Engineer: The target is a DUF4286 family protein from Sphingobacteriaceae.

Target sequence: MFIYNITILIEESIEQEWLSWVKINFIQTVMETGFFQSYQMLQVTDSPNEGLTYCVQFRTNEISSLQSYQSLYAPQIESEQQLAFANQLVTFSSTMKIIDEQ

Starting minibinder sequence: SKLITIIMTVIVTLDEENQSVIVDVHTKASDGKESKQRAMMTLGYFKDNRDKMAKAMQSYPGLPPSAVDGVFEALN

Folding the sequences together gives this model.
């Protein structure tokens, strides 16, 4: 099981607008590509960074599905967040493998 | 104890069509372990938030300070 993790640092002032936007526009669009089976959205409660820190984690059983999303859709889909909230957020993405879970 | 050598490649891309700065960090360790990380932001965010960005890059999963400094130098 693989996770495509996106950590998002936002300015506190945009939180309500961004939360609505990310659920309706970003997460739905990524899931509609068909490359991921499920997602989870998290808030980091003890972040050392100024502002607010959230994570969206997309799950797949196949690393090839994650790699296909990154090459085919990620540049366009993920840049739309940057344009919608210009100068107000930054994202950090990485690929993770689930080693253990209960 | 073992010595592990790490080669780090940092690629900064300005994507003018999407008004984005993309920072790709690829690490390759002598034990064969690799990682790839990507940060994405607008150019305005990057310029206005240097210290905040440097701190965030070290937090998720951490980049060494020299790699963070290299990113800012490449975009000057």
């Amino acid at each position: 099981m693989f996770i495509y993790n996106i950590t998002i640092l936002i300015e506190e002032s945009i939180e309500q607008e961004w939360l609505s936007w990310v659920k309706i526009n970003f997460i739905q669009t990524v899931m509609e590509t068909g490359f991921f089976q499920s997602y989870q959205m998290l808030q980091v409660t003890d972040s050392p960074n100024e502002g607010l820190t959230y994570c969206v984690q997309f799950r797949t059983n196949e690393i090839s599905s994650l790699q296909s999303y990154q090459s085919l859709y990620a540049p366009q889909i993920e840049s739309e967040q940057q344009l919608a909230f210009a100068n107000q957020l930054v994202t950090f993405s990485s690929t993770m493998k689930i080693i253990d879970e209960q | 104890s073992k010595l592990i050598t790490i080669i780090m490649t940092v690629i900064v891309t300005l994507d003018e069509e999407n008004q984005s700065v993309i920072v790709d960090v690829h690490t390759k360790a002598s034990d064969g372990k690799e990682s790839k990380q990507r940060a994405m932001m607008t150019l305005g965010y990057f310029k206005d938030n240097r210290d905040k960005m440097a701190k965030a890059m070290q937090s998720y999963p951490g980049l060494p300070p020299s790699a963070v400094d290299g990113v800012f130098e490449a975009l000057n």

Analyst: Every structure and binding effect discussed here is computed, not measured.

Engineer: Would M53L make the binder hold the target any differently from its parent, the starting design?

Analyst: Yes, far more strongly in the prediction, so this candidate becomes the parent. In the binder's first helix, Met53 rests against target Val90 and Phe92, whereas Leu53 only grazes Val90. The contacts don't explain the gain, though the less flexible leucine might help the helix settle.

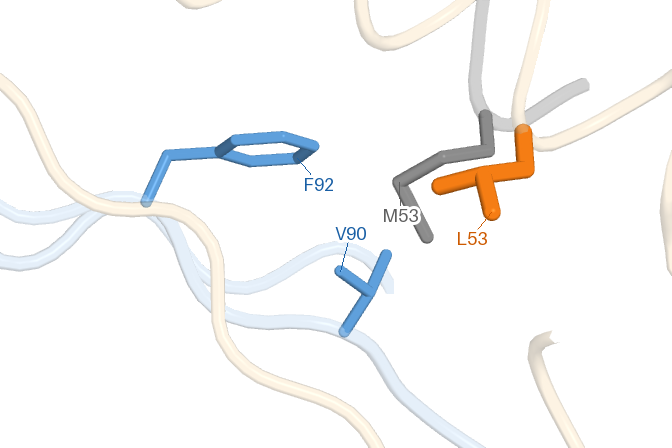
M53L beside target Val90 and Phe92, with the old side chain gray, the new one orange and target residues blue. Dashes in these pictures mark polar contacts in a single prediction; some don't hold up in repeat predictions, and the text doesn't count them.

Engineer: N18Y: keep or toss, as far as binding goes?

Analyst: Either; predicted binding is about the same, so the parent stays. Asn18, in a binder loop, brushes Ser79 and Leu83 on a target helix. The larger tyrosine lies more fully against both, to no evident benefit.

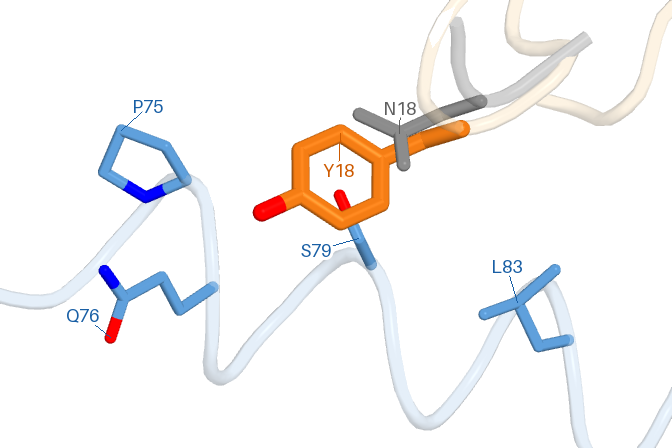
N18Y with target Pro75, Gln76, Ser79 and Leu83.

Engineer: Suppose I say N18E would impair recognition of the target. True?

Analyst: Not true; modelled recognition holds steady, and the parent keeps Asn18. Glutamate skims target Leu83 and loses the faint contact with Ser79, which suggests that contact matters little.

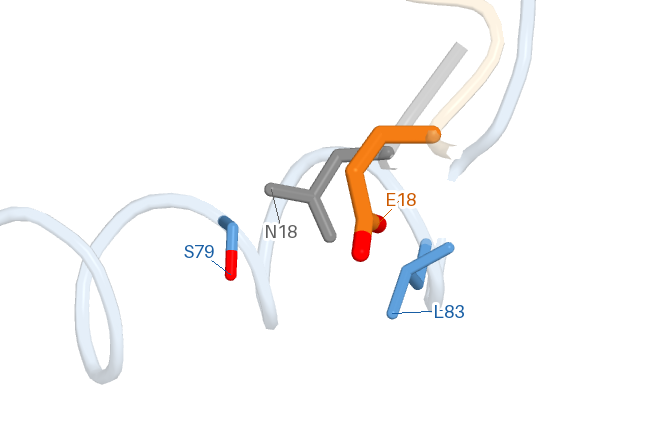
N18E near target Ser79 and Leu83.

Engineer: How do Y45L and Y60N together change affinity?

Analyst: They are predicted to lower it sharply, and both are dropped. In the parent's first helix, Tyr45 lies along target Asn87, Gln88, Leu89 and Val90, with a backbone hydrogen bond to Asn87, while Tyr60 meets target Thr7 and Phe92. The candidate cannot be placed reliably on the target, so its contacts are unknown. Losing two broad rings plausibly removes too much packing, but neither mutation can be blamed alone.

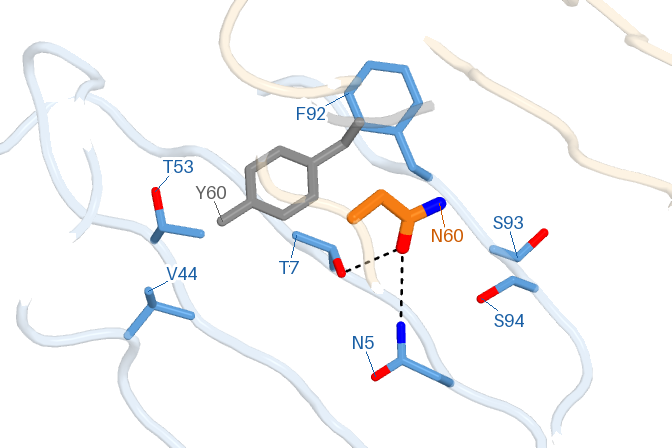
Y60N with target residues including Thr7, Thr53 and Phe92.

Engineer: Would S59E bind any differently from the parent?

Analyst: No, essentially no differently by the prediction, so Ser59 stays. This serine in the binder's first helix hydrogen-bonds to target Asn49, while glutamate only brushes Pro48 and Asn49 in that target loop. The bond appears dispensable.

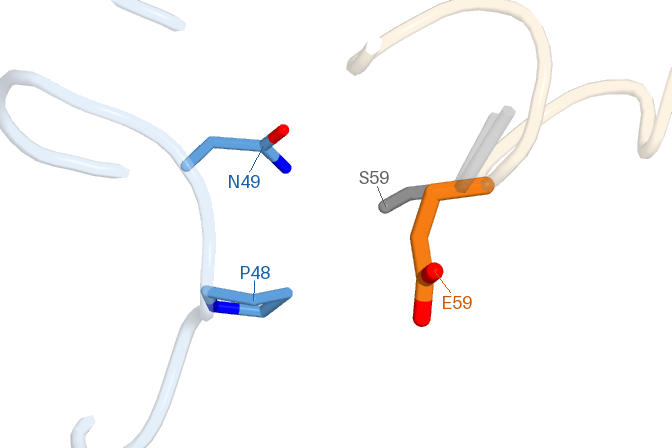
S59E beside target Pro48 and Asn49.

Engineer: For binding, is P61L one to keep or toss?

Analyst: Keep; predicted binding improves, and this is the new parent. Both residues sit against target Phe92, so the contact partner is unchanged. Position 61 is in the binder's first helix, and leucine may suit it by supplying the backbone NH that proline lacks, along with an adaptable nonpolar side chain.

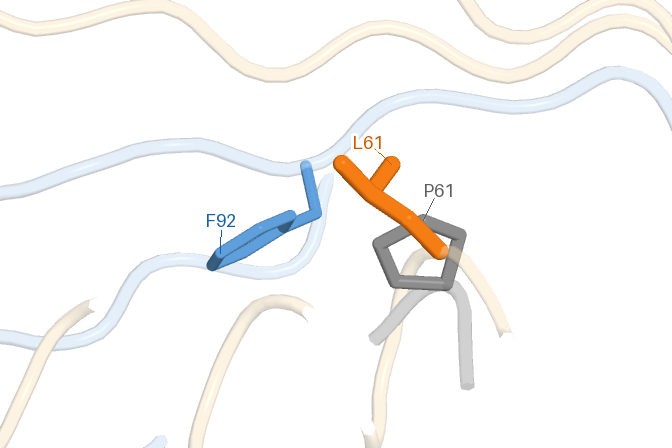
P61L next to target Phe92.

Engineer: R38W would impair recognition. Is that true?

Analyst: No; computed recognition stays level, and Arg38 remains. Either residue, on the binder's third strand, pairs backbone to backbone with target Ser93. Tryptophan adds packing against target Tyr4, Ser93 and Ser94, while binder Tyr60 loses touch with target Leu9. These changes may cancel, or the backbone bond may be what counts here.

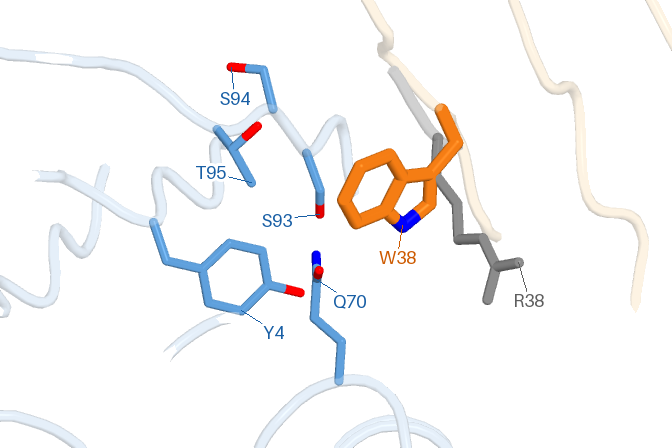
R38W with target residues including Tyr4, Ser93 and Ser94.

Engineer: What does T42M do to affinity?

Analyst: The expected affinity is about unchanged, so the parent stands. Thr42, on the binder's third strand, touches target Gln82 and Ala86 and hydrogen-bonds to Asn87. Methionine trades those bonds for wider packing that takes in target Leu83 and Asn87. The backbone of binder Gly44 also picks up a bond to Asn87, perhaps compensating.

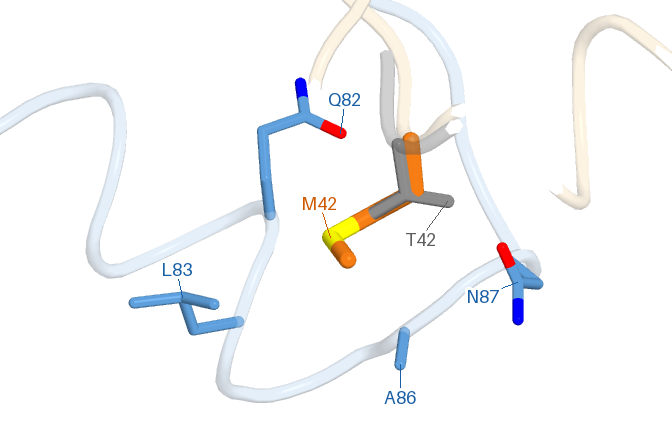
T42M among target Gln82, Leu83, Ala86 and Asn87.

Engineer: Would Y60F alter how tightly the binder holds on?

Analyst: Not appreciably, the prediction says, and Tyr60 is retained. Removing the hydroxyl costs the hydrogen bond to target Asn49, and contact with target Leu9 goes too. The ring still meets target Thr7 and Phe92, which may be its more useful job.

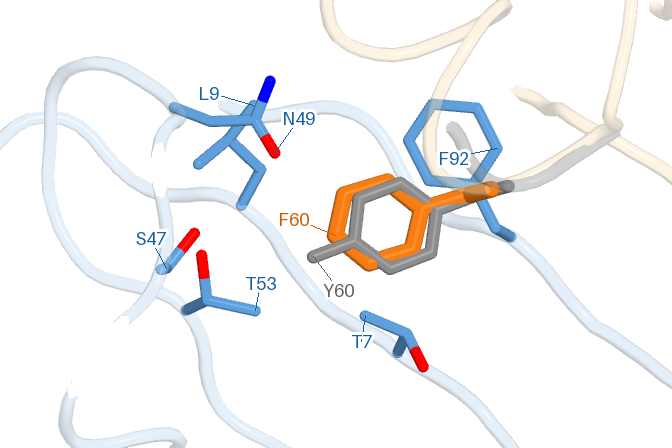
Y60F with target residues including Thr7, Leu9, Asn49 and Phe92.

Engineer: Keep or toss Q37S?

Analyst: Either, since modelled binding is unaffected; the parent carries on. At this spot on the binder's third strand, glutamine and serine alike scarcely reach target Ser93 and Ser94, so there seems little to lose.

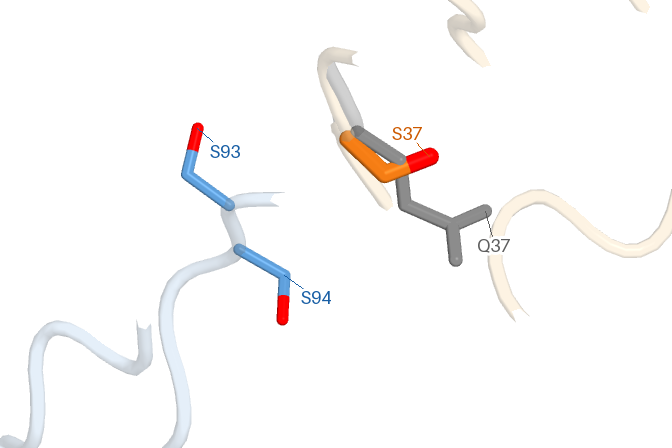
Q37S near target Ser93 and Ser94.

Engineer: Y45R combined with L61A would impair recognition. True?

Analyst: True; predicted recognition suffers badly, and the pair is discarded. In the parent, Tyr45 covers the target from Asn87 to Val90, and Leu61 leans on target Phe92. No dependable bound arrangement emerges for the candidate. Replacing a ring with a flexible charged chain could hurt, as could trimming leucine to alanine. Both candidates lacking Tyr45 fare very poorly, which hints at its importance, but each carries a second mutation.

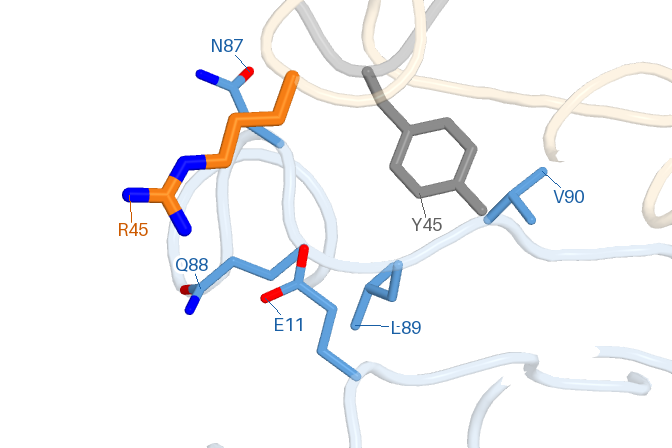
Y45R, laid onto the parent's pose, with target Glu11, Asn87, Gln88, Leu89 and Val90.

Engineer: How does affinity respond to K52E plus M57R?

Analyst: It is predicted to fall steeply, so neither is adopted. Both lie in the binder's first helix. Lys52 rests against target Glu50; Glu52 keeps that contact and bonds to its backbone, but brings two negative charges together. Met57 sits against target Phe92, whereas Arg57 finds no lasting partner. Binder Tyr60 also loses target Thr7, Leu9 and Phe92, although binder Leu61 gains Thr7. Repulsion, disrupted nonpolar packing or both could be responsible.

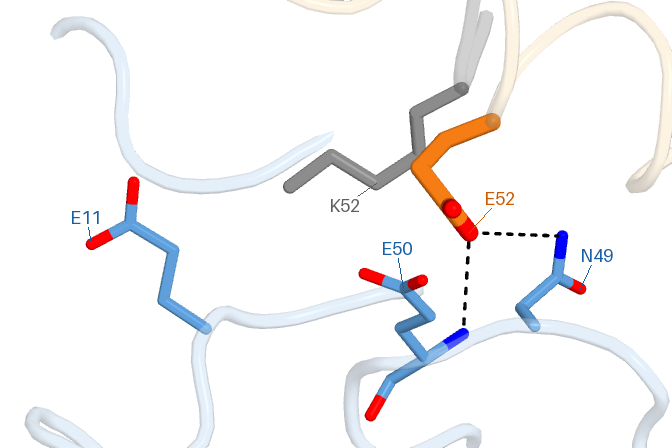
K52E with target Glu11, Asn49 and Glu50.

Engineer: Would a candidate with I11T and Q37K bind differently from the parent?

Analyst: No, computed binding is much the same, and the parent is unchanged. Position 11, on the binder's first strand, makes no stable target contact as isoleucine or threonine. Lys37, like glutamine, only skims target Ser93 and Ser94.

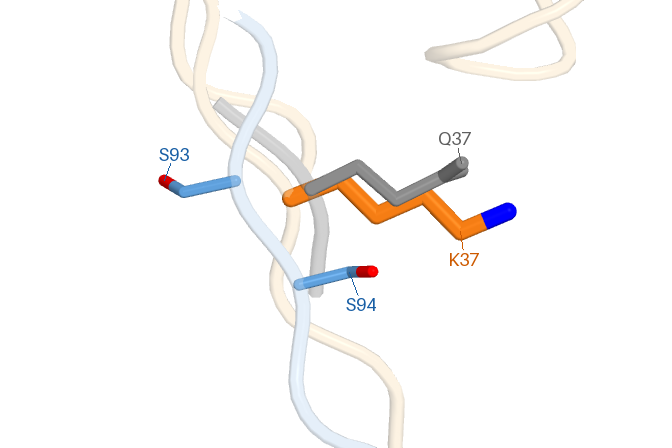
Q37K beside target Ser93 and Ser94.

Engineer: Y60L: keep or toss for binding?

Analyst: Either; predicted binding hardly moves, so Tyr60 stays. Leucine preserves the packing against target Thr7, Leu9 and Phe92. Its side chain cannot hydrogen-bond to target Asn49, but binder Ser59 now does. A sizeable nonpolar group seems sufficient here, aromatic or not.

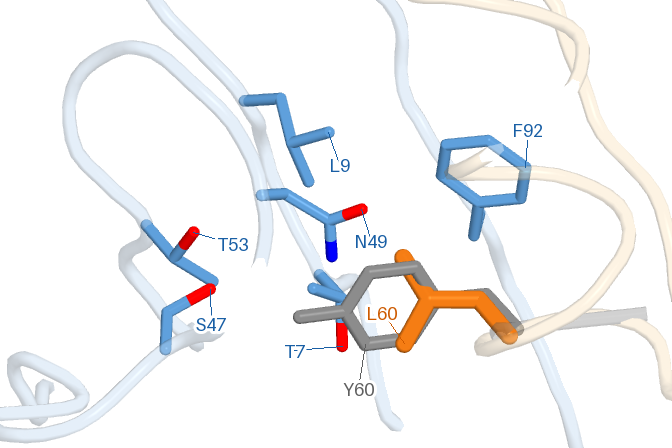
Y60L amid target residues including Thr7, Leu9, Asn49 and Phe92.

Engineer: S20I together with Q37K would impair recognition. True or false?

Analyst: False; recognition is predicted to improve, and both mutations enter the parent. Ser20, on the binder's second strand, just reaches target Gln82, while Ile20 nestles against Ser79, Gln82 and Leu83 of the target helix. Lys37 remains marginal to target Ser93 and Ser94. Elsewhere, binder Asn18 gains packing with target Leu83, the backbone of binder Thr42 bonds to target Gln82, and binder Lys52 bonds to the backbone of target Glu50. Better cover of the helix is a plausible cause, but S20I never appears alone, so the credit belongs to the pair.

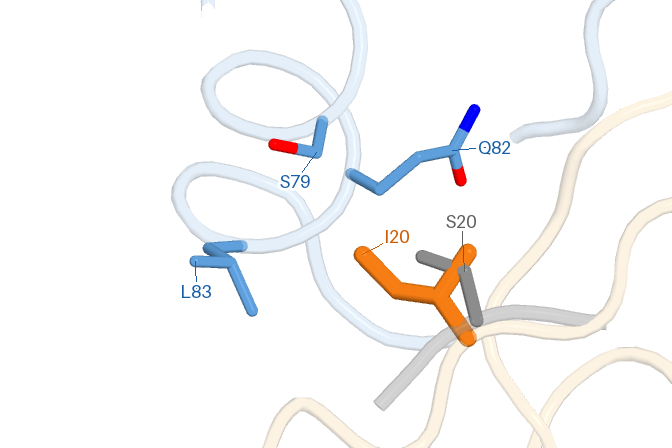
S20I with target Ser79, Gln82 and Leu83.

Engineer: How does N18D change affinity?

Analyst: By the prediction, it probably leaves it unchanged, and Asn18 remains. Aspartate is close to asparagine in shape and touches target Leu83 just as it does. This binder loop again seems to tolerate a negative charge.

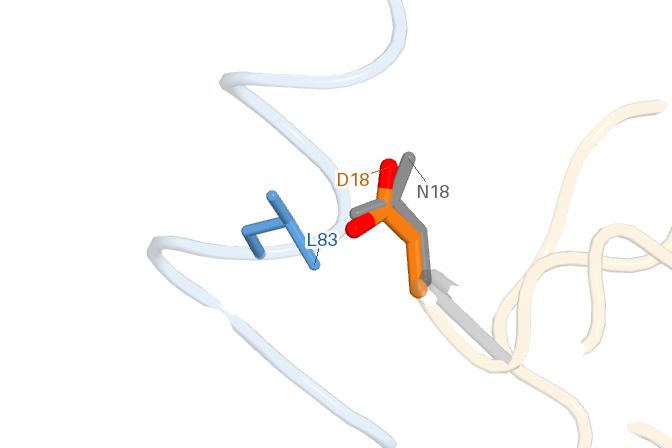
N18D next to target Leu83.

Engineer: Would L61W leave the binder gripping the target any differently?

Analyst: Yes, more weakly as modelled, so Leu61 stays. Tryptophan still meets target Phe92, but other contacts shift. Binder Tyr60 loses target Leu9, and binder Lys52 swaps its bond to target Glu50 for contact with Leu9. New hydrogen bonds from binder Arg38 and Ser59, to target Ser93 and Asn49 respectively, don't make up the difference. The bulky ring may nudge the helix out of its best fit.

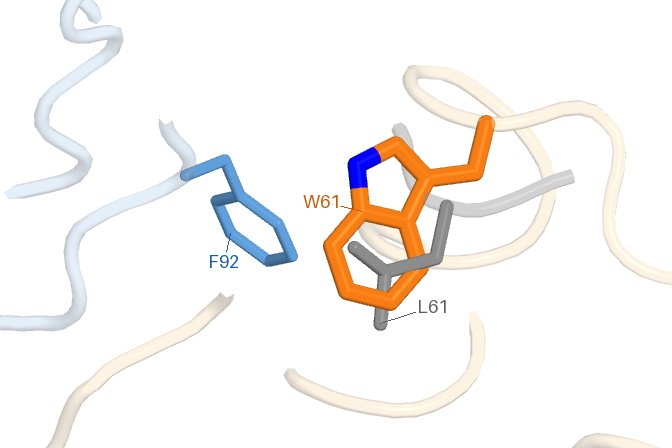
L61W beside target Phe92.

Engineer: K33R with K37D: keep or toss?

Analyst: Either; expected binding is about equal, and the parent stands. On the binder's third strand, position 33 has no persistent target contact before or after, and position 37 grazes target Ser93 and Ser94 with either charge. Binder Thr42 loses its backbone bond to target Gln82 without apparent cost.

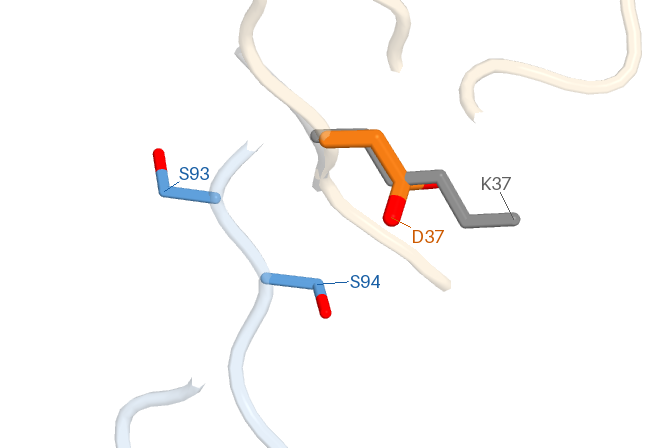
K37D near target Ser93 and Ser94.

Engineer: T42S plus K52R would impair recognition. Is that so?

Analyst: No; predicted recognition is steady, and neither is carried forward. Ser42 retains a hydroxyl and threonine's hydrogen bonds to target Gln82 and Asn87, though it gives up packing against Gln82. Arg52 forms a salt bridge with target Glu50, replacing lysine's packing and its bond to that residue's backbone. Together, these look like an even trade.

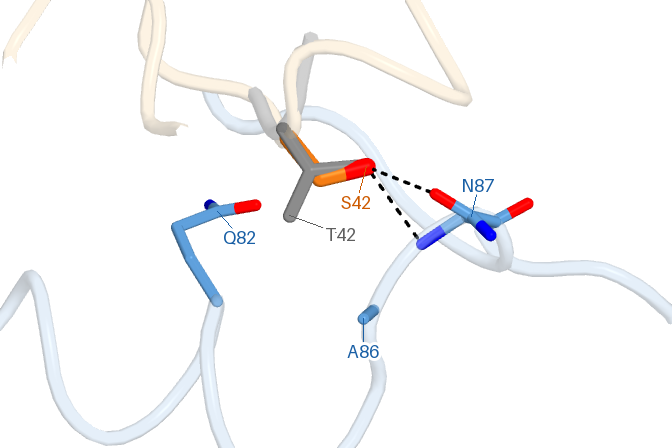
T42S with target Gln82, Ala86 and Asn87.

Engineer: Which candidate ranks best overall?

Analyst: The one carrying S20I, Q37K, M53L and P61L. It is predicted to bind far better than the start, with a confidently modelled interface.

Its sequence: SKLITIIMTVIVTLDEENQIVIVDVHTKASDGKESKKRAMMTLGYFKDNRDKLAKAMQSYLGLPPSAVDGVFEALN

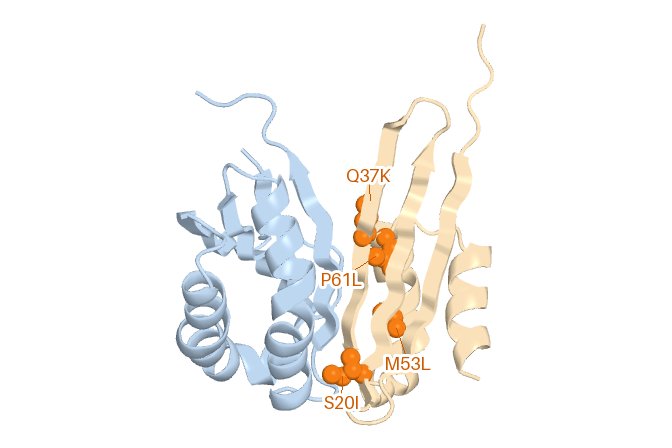
The whole final complex, with the target pale blue, the binder pale orange and side chains that differ from the start as orange spheres.

Engineer: What does this target want from a binder?

Analyst: The predictions favor a strand paired with the target's sheet, flanked by nonpolar packing. Binder Arg38 and Met40 supply backbone bonds to target Ser93 and Thr91. Around target Phe92 gather binder Ala39, Ala56, Met57, Tyr60 and Leu61. In the binder's helix, leucine beats methionine at 53 and both proline and tryptophan at 61, while 60 accepts tyrosine, phenylalanine or leucine. The best candidate also lays Tyr45 across target Asn87 to Val90, sets Ile20 against the target helix, and holds a positive side chain at 52 near target Glu50. Binder positions 18, 37, 38, 42 and 59 tolerate the replacements tried, and extra contact there brings no clear predicted gain.

The predictions disfavor excess bulk at binder position 61, replacing Tyr45 while shrinking 60 or 61, and combining an acid beside target Glu50 with a charge in the patch around Phe92. Those last two warnings come from paired mutations, so they apply to the combinations.